# Reading an antibody interface with a DUF3850 protein, edit by edit

The target is a DUF3850 domain-containing protein.

Target sequence: MCTVHELKIGPMFFSEVLSGNKKAEFRINDREFKCGDFLMLREWEGEYTGNQFIVRITHILEVSNLVSDCSNWVMLSIEPINDQSASVKG

Starting antibody Fv, numbered sequentially along each chain: VH: QVQLVQSGAEVKKPGASVKVSCKASGYTFTTYPMNWVRQAPRQGLEWMGMIGLKSGTTRYAQKFKDRVTMTRDTSTSTVYMELSSLRSEDTAVYYCARDGTEKGISIPFGYWGQGTLVTVSS VL: DIVMTQTPLSLSVTPGQPASISCRSSESLNPELRALLLYWYLHKPGQPPQLLIYLASNRFSGVPDRFSGSGSGTDFTLKISRVEAEDVGVYYCMQQILYLSTFGGGTKVEIK

This is the structural model for those sequences.
Amino acid sequence: MCTVHELKIGPMFFSEVLSGNKKAEFRINDREFKCGDFLMLREWEGEYTGNQFIVRITHILEVSNLVSDCSNWVMLSIEPINDQSASVKG
Amino acid sequence: QVQLVQSGAEVKKPGASVKVSCKASGYTFTTYPMNWVRQAPRQGLEWMGMIGLKSGTTRYAQKFKDRVTMTRDTSTSTVYMELSSLRSEDTAVYYCARDGTEKGISIPFGYWGQGTLVTVSS
Amino acid sequence: DIVMTQTPLSLSVTPGQPASISCRSSESLNPELRALLLYWYLHKPGQPPQLLIYLASNRFSGVPDRFSGSGSGTDFTLKISRVEAEDVGVYYCMQQILYLSTFGGGTKVEIK
Repeated sequence: MCTVHELKIGPMFFSEVLSGNKKAEFRINDREFKCGDFLMLREWEGEYTGNQFIVRITHILEVSNLVSDCSNWVMLSIEPINDQSASVKG
Repeated sequence: QVQLVQSGAEVKKPGASVKVSCKASGYTFTTYPMNWVRQAPRQGLEWMGMIGLKSGTTRYAQKFKDRVTMTRDTSTSTVYMELSSLRSEDTAVYYCARDGTEKGISIPFGYWGQGTLVTVSS
Repeated sequence: DIVMTQTPLSLSVTPGQPASISCRSSESLNPELRALLLYWYLHKPGQPPQLLIYLASNRFSGVPDRFSGSGSGTDFTLKISRVEAEDVGVYYCMQQILYLSTFGGGTKVEIK
């Protein structure tokens, strides 16, 4: 069963996710992320701006295994969610 | 407890403007944007726009873009929606609405004001 | 832009019987988000609208388990397994893409 996790994201990074340039999130694993789960990225600039974007977690790298002092950090590989009606705009 | 309390009903003539207020309490006023949604008789709900309460940044639905102005006063925790050049089709109940939360997820329009009836008649 | 089409426009139900409401979103420039950004609201007479279902299938706190949402892509359904008198009102689907919120036209549910 897939869980939706809400995360705040700054405007610059939100823009890069929306455009497709940013395909990873570097986060403290404070909520048991799993492959197949969704991230609801809420744009935040001292307030919620009202923009949101949902991506799927496709891979999780435990950064603590590679770099000391990064306890509980993970790199989440992400991709946009497509639905069956997306063929027109992809 | 989150509360959104709106100003009272208004009767206006075509061509006039109306300014509806929404006073928020029970939370940190500037964290969430405020939305405005209306419901005309025999019509559905219609989103009009939103305002970021810290920045004052507004986003309006295309239909209302040229006639709606949303403002806020952070010192009184109050949001305003002004609709100009009123027409009879603007007769509706106007609601302010804020996101709610459930299981760590923000959910659109979880909290609603009581509504403000605006009647436009000649 | 997104158009949300609900069917039926009205529904008259014998108490205790099931009801089913359909919502179809039009295709848009950003269709990949539609399936997860769908919400259902109930507007009872004399009250503000209230949230029933979030993210297509999750019941909001306090919503009875007789309400269920389902669907994917552009086709969504709200089901009431046994309609009760307090369920009377107009039901709306809504989709939010980025900051833009679009309601369906509404489905009026009545008791016959």

Every structure and binding outcome here is a prediction, with no experimental measurement behind it.

## The CDR3 loops and heavy CDR1

Problem: Is light L98N harmful or helpful to the complex with the target?

Solution: Harmful, by prediction, so the starting design remains the incumbent, the best design so far. In CDR3, light Leu98 rests against Phe14 and Leu18 on a target helix. Asparagine is similar in size but polar, and probably suits this greasy patch poorly. The candidate yields no reliable structure to confirm that.

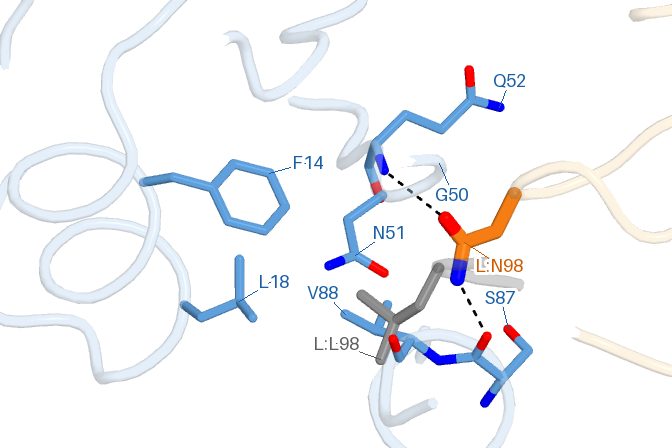
Light L98N near target Phe14, Leu18, Asn51 and Gln52, with the old side chain in gray, the new one in orange and target residues in blue. Dashes in these pictures mark polar contacts in a single prediction; the description keeps to bonds found in a majority of the models.

Problem: How would binding shift if the binder took on heavy Y32I?

Solution: It is not predicted to shift, and the incumbent stays. Heavy Tyr32 in CDR1 leans on target Tyr48, which isoleucine only grazes. Heavy-chain packing on target His5, Gly46 and Tyr48 also slips elsewhere, while light Leu33 picks up target Ile81. The aromatic ring seems dispensable here.

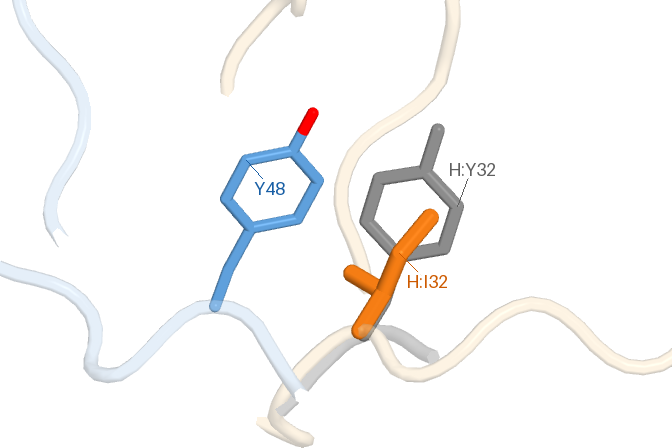
Heavy Y32I beside target Tyr48.

Problem: Is the heavy I105V variant predicted to bind the target more strongly?

Solution: No, it is predicted to bind more weakly. Heavy Ile105 in CDR3 lies across target Val4, His5, Glu6 and Met40. Valine keeps the branched shape but is a carbon shorter, so it may fill that space less well, though its placement is uncertain.

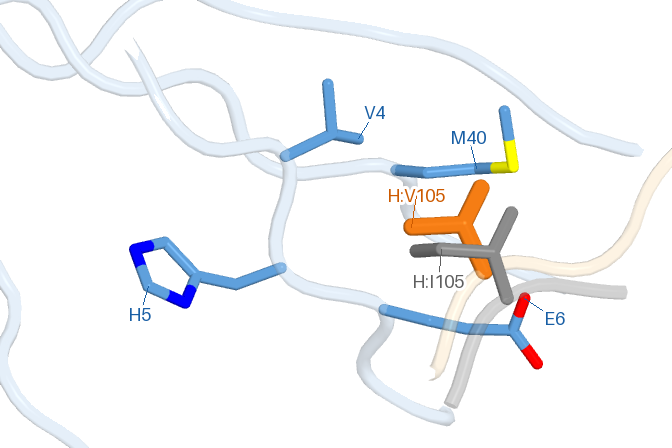
Heavy I105V with target Val4, His5, Glu6 and Met40.

Problem: Does light Y99P confer improved recognition of the target?

Solution: No, modelled recognition worsens. Light Tyr99 in CDR3 only brushes target Gly50 and Asn51, and proline sits just as loosely by Gly50 and Ala86. However, the binder moves as a whole. Light Leu55 leaves target Val4 and light Gln96 loses its hydrogen bond to target Gln52, while new contacts form with target Phe38, Asn51 and Asp83. Proline restricts the backbone and lacks an amide hydrogen, so it may reshape the loop.

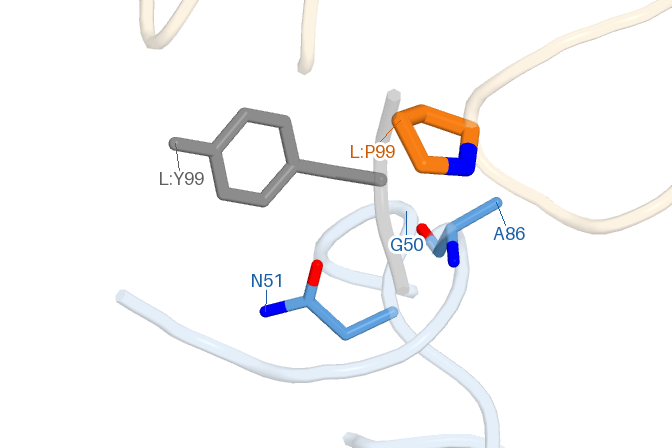
Light Y99P near target Gly50, Asn51 and Ala86.

## Around target Arg42 and the Trp44 to Gly50 loop

Problem: Does heavy T30R make this a better or a worse binder?

Solution: A far worse binder, as computed. Heavy Thr30 in CDR1 hardly meets target Glu47, so lost contacts do not explain so large a drop, and the arginine complex cannot be modelled with confidence. A nearby acid is evidently no guarantee that a positive charge will help.

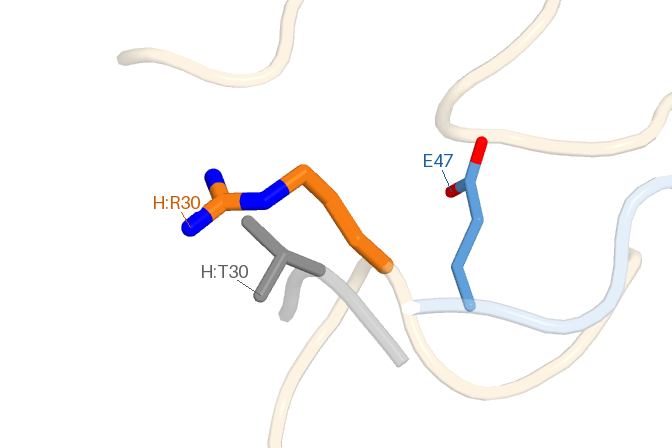
Heavy T30R beside target Glu47.

Problem: Is heavy R59S harmful or helpful to the complex?

Solution: Harmful, the prediction says. Heavy Arg59 in CDR2 donates a hydrogen bond to the backbone of target Thr49. Serine can form hydrogen bonds too, but is probably too short to span this gap. There is no dependable structure in which to check.

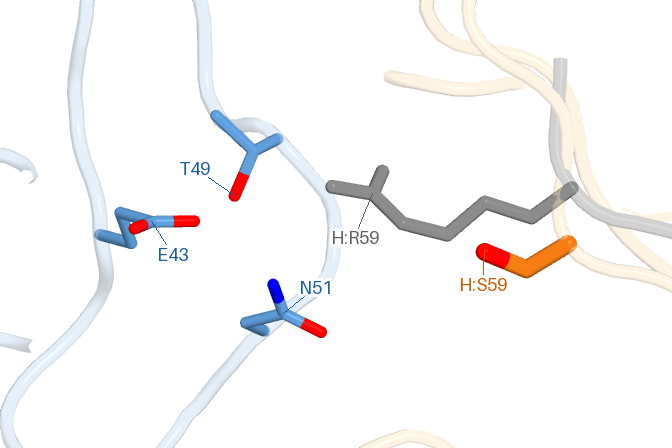
Heavy R59S with target Glu43, Thr49 and Asn51.

Problem: How would binding shift with heavy T31Y?

Solution: It is expected to weaken. Heavy Thr31 in CDR1 nestles against target Trp44 and Tyr48, and its backbone hydrogen-bonds to that of Tyr48. Backbones this close may leave little freedom for a differently shaped side chain, such as a bulky ring. Where the tyrosine would sit is unresolved.

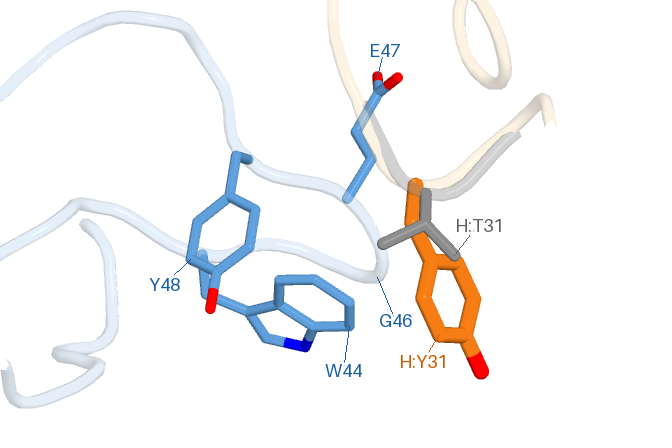
Heavy T31Y among target Trp44, Gly46, Glu47 and Tyr48.

Problem: Is the heavy D99I variant predicted to bind more strongly?

Solution: No, its predicted binding is comparable, and the edit is not kept. Heavy Asp99 in CDR3 forms a salt bridge with target Arg42. Isoleucine merely skims that arginine, and heavy Ile105 loses touch with target His5. Aspartate's bridge may be worth little overall, perhaps because the attraction only just repays the cost of stripping water from the charges.

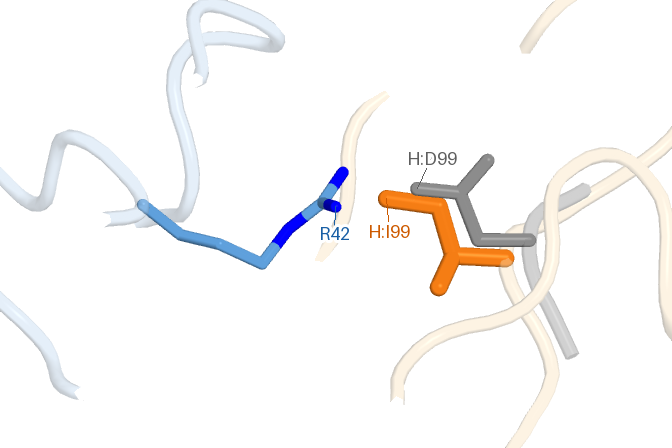
Heavy D99I beside target Arg42.

Problem: Does heavy S106K improve recognition of the target?

Solution: No, predicted recognition worsens sharply. Heavy Ser106 in CDR3 hydrogen-bonds to target Glu6 through both backbone and side chain, and also bonds to and lies against target Arg42. No trustworthy structure emerges for lysine, but it plausibly crowds this snug polar site and brings a positive charge up against the arginine.

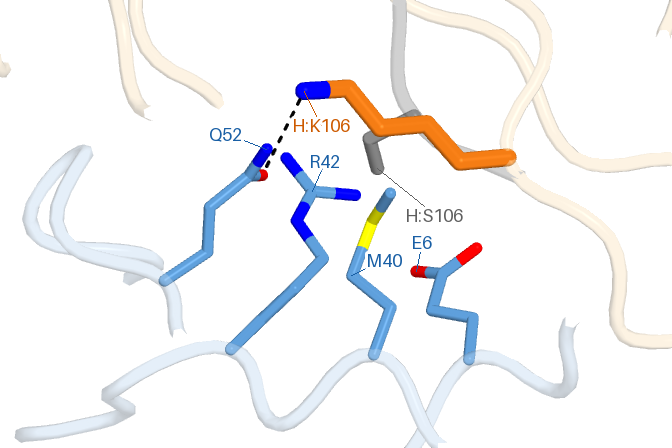
Heavy S106K with target Glu6, Met40, Arg42 and Gln52.

Problem: Would you expect a better or a worse binder from heavy T31S?

Solution: A worse binder, by prediction. Serine keeps the hydroxyl of heavy Thr31 but drops the methyl group, which probably helps it fit against target Trp44 and Tyr48. The new contacts are uncertain. Since tyrosine also ranks lower, the site seems to prefer threonine's particular size and shape.

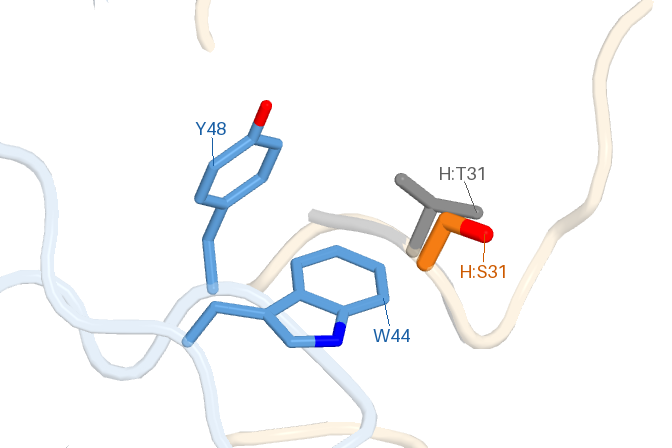
Heavy T31S beside target Trp44 and Tyr48.

Problem: Is heavy G52R harmful or helpful to the complex?

Solution: Helpful, as modelled, and this candidate becomes the incumbent. Heavy Gly52 in CDR2 has no side chain and scarcely reaches target Glu47. Arginine forms salt bridges with target Glu45 and Glu47 and lies along Glu47 and Thr49. Its positive tip and long stem likely complement this acidic loop. Compare heavy T30R, which also puts arginine near target Glu47: where the charge is anchored appears to matter greatly.

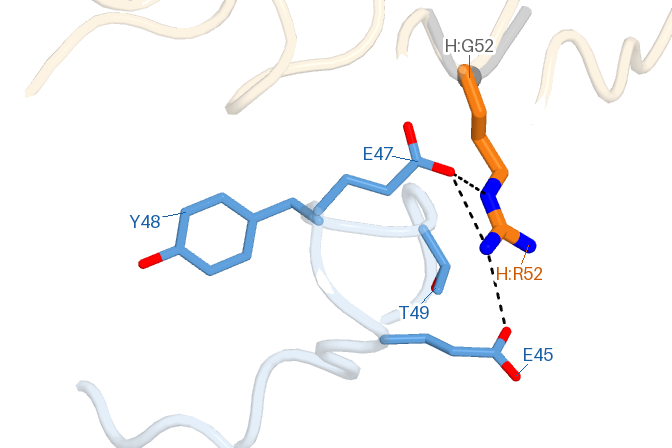
Heavy G52R with target Glu45, Glu47, Tyr48 and Thr49.

Problem: How would binding shift if the new incumbent took on heavy M50L?

Solution: It is expected to stay about the same, so methionine remains. In this incumbent, heavy Met50 in CDR2 makes only glancing contact with target Thr49 and Gly50, and leucine does likewise. Exchanging similar hydrophobic residues probably matters little where neither presses on the target.

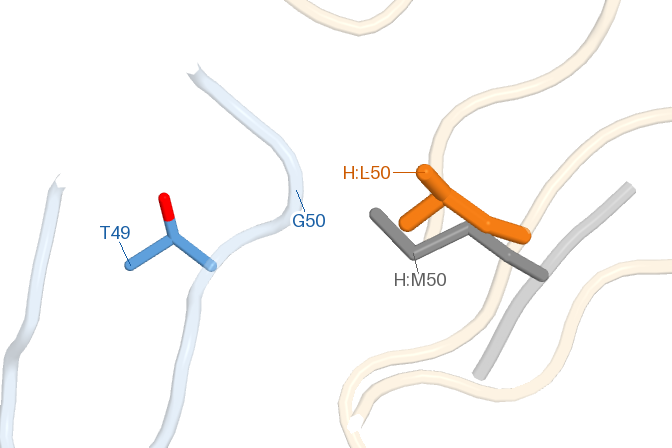
Heavy M50L near target Thr49 and Gly50.

## Where the CDR3 loops meet the target's strands

Problem: Is the light Y99L variant predicted to bind more strongly?

Solution: No, it comes out comparable in the prediction, and the incumbent holds. The backbone of light Tyr99 now hydrogen-bonds to target Asn51, whereas leucine only brushes that residue. Neither the bond nor the ring seems essential, which fits the idea that proline's trouble lies in backbone shape.

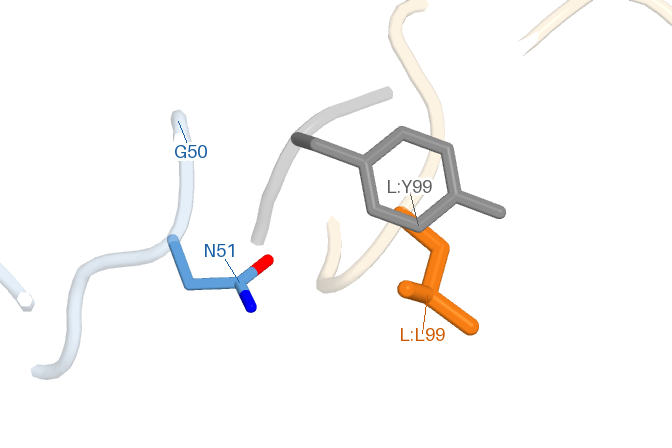
Light Y99L beside target Gly50 and Asn51.

Problem: Does heavy D99E confer improved recognition of the target?

Solution: Yes, computed recognition improves, and the edit joins heavy G52R in the incumbent. Glutamate retains the salt bridge to target Arg42, while heavy Ile105 loses its packing on target His5, Glu6 and Met40. The contacts alone do not explain the gain. Glutamate's extra methylene may allow a better-placed bridge, which would fit aspartate doing no better than isoleucine.

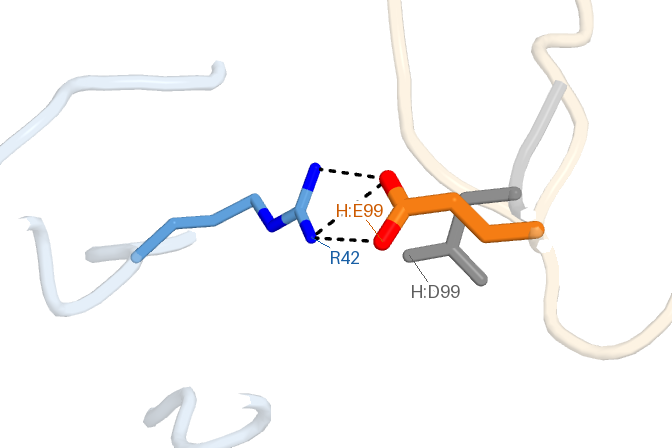
Heavy D99E beside target Arg42.

Problem: Does light Y99W turn this into a better or a worse binder?

Solution: A better binder, by prediction, and the edit is carried forward. Tryptophan keeps tyrosine's backbone hydrogen bond to target Asn51. Elsewhere, heavy Lys54 settles on target Gly46, heavy Ile105 on target Glu6 and light Leu55 on target Val4, while light Gln96 gives up its hydrogen bond to target Gln52. The larger ring adds no clear contact itself, so it may help indirectly by adjusting how the loops sit.

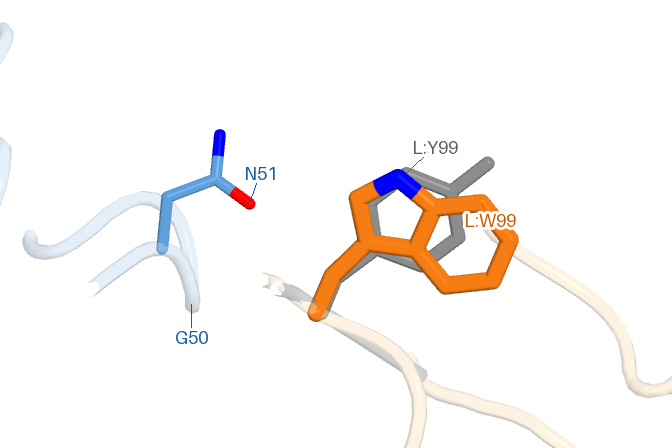
Light Y99W beside target Gly50 and Asn51.

Problem: Is heavy I105T harmful or helpful to the complex?

Solution: Very harmful, as predicted, so the incumbent stands. Heavy Ile105 rests on target Val4 and Glu6, whereas threonine makes only faint contact with these and Met40. The binder also shifts, and light CDR1 loses packing: Glu32 on target Phe53, Ala35 on target Ile81 and Leu36 on target Ile54. Together with the valine result, this suggests that the position needs both hydrophobic character and isoleucine's reach.

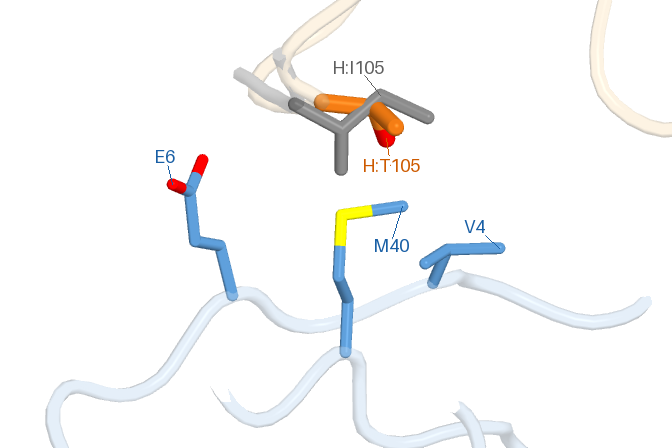
Heavy I105T with target Val4, Glu6 and Met40.

## The whole interface

The best design of the series carries heavy G52R + heavy D99E + light Y99W. It ranks far above the start in predicted binding, and its interface is modelled with confidence.

Final sequence: VH: QVQLVQSGAEVKKPGASVKVSCKASGYTFTTYPMNWVRQAPRQGLEWMGMIRLKSGTTRYAQKFKDRVTMTRDTSTSTVYMELSSLRSEDTAVYYCAREGTEKGISIPFGYWGQGTLVTVSS VL: DIVMTQTPLSLSVTPGQPASISCRSSESLNPELRALLLYWYLHKPGQPPQLLIYLASNRFSGVPDRFSGSGSGTDFTLKISRVEAEDVGVYYCMQQILWLSTFGGGTKVEIK

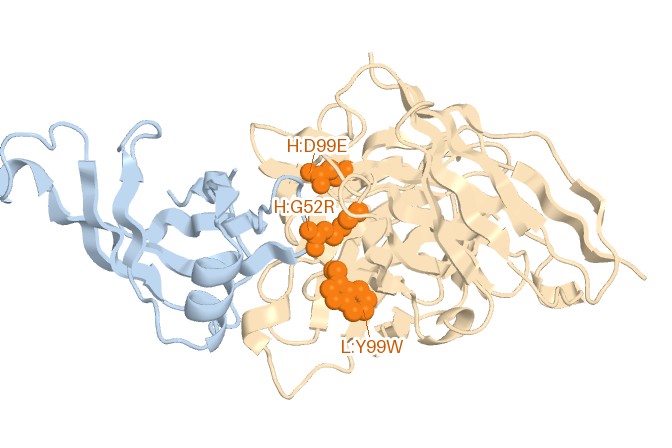
The whole final complex, with the target in pale blue, the binder in pale orange and the side chains that differ from the start as orange spheres.

Along the target's Trp44 to Gly50 loop, the predictions favor arginine at heavy 52, paired with target Glu45 and Glu47, while the backbone of heavy Leu53 to Ser55 also holds Glu47. They prefer threonine at heavy 31, against target Trp44 and Tyr48. Arginine is favored over serine at heavy 59, although its hydrogen bond is not seen in the final model. Heavy 32 and heavy 50 each tolerate the hydrophobic replacement tried.

On the target's strands, the favored set is glutamate at heavy 99 for target Arg42, isoleucine at heavy 105 over target Val4, and a small, polar serine at heavy 106 beside target Glu6 and Arg42. The light chain supplies much of the hydrophobic contact, with Leu98 on target Phe14 and Leu18, and its CDR1 leucines on target Phe38, Phe53, Ile54 and Ile81. At light 99, tryptophan fares best among the residues tried.

The predictions disfavor shrinking heavy Ile105, putting a polar residue there or at light 98, resizing heavy Thr31, and placing proline at light 99. They weigh most heavily against arginine at heavy 30, threonine at heavy 105 and lysine at heavy 106.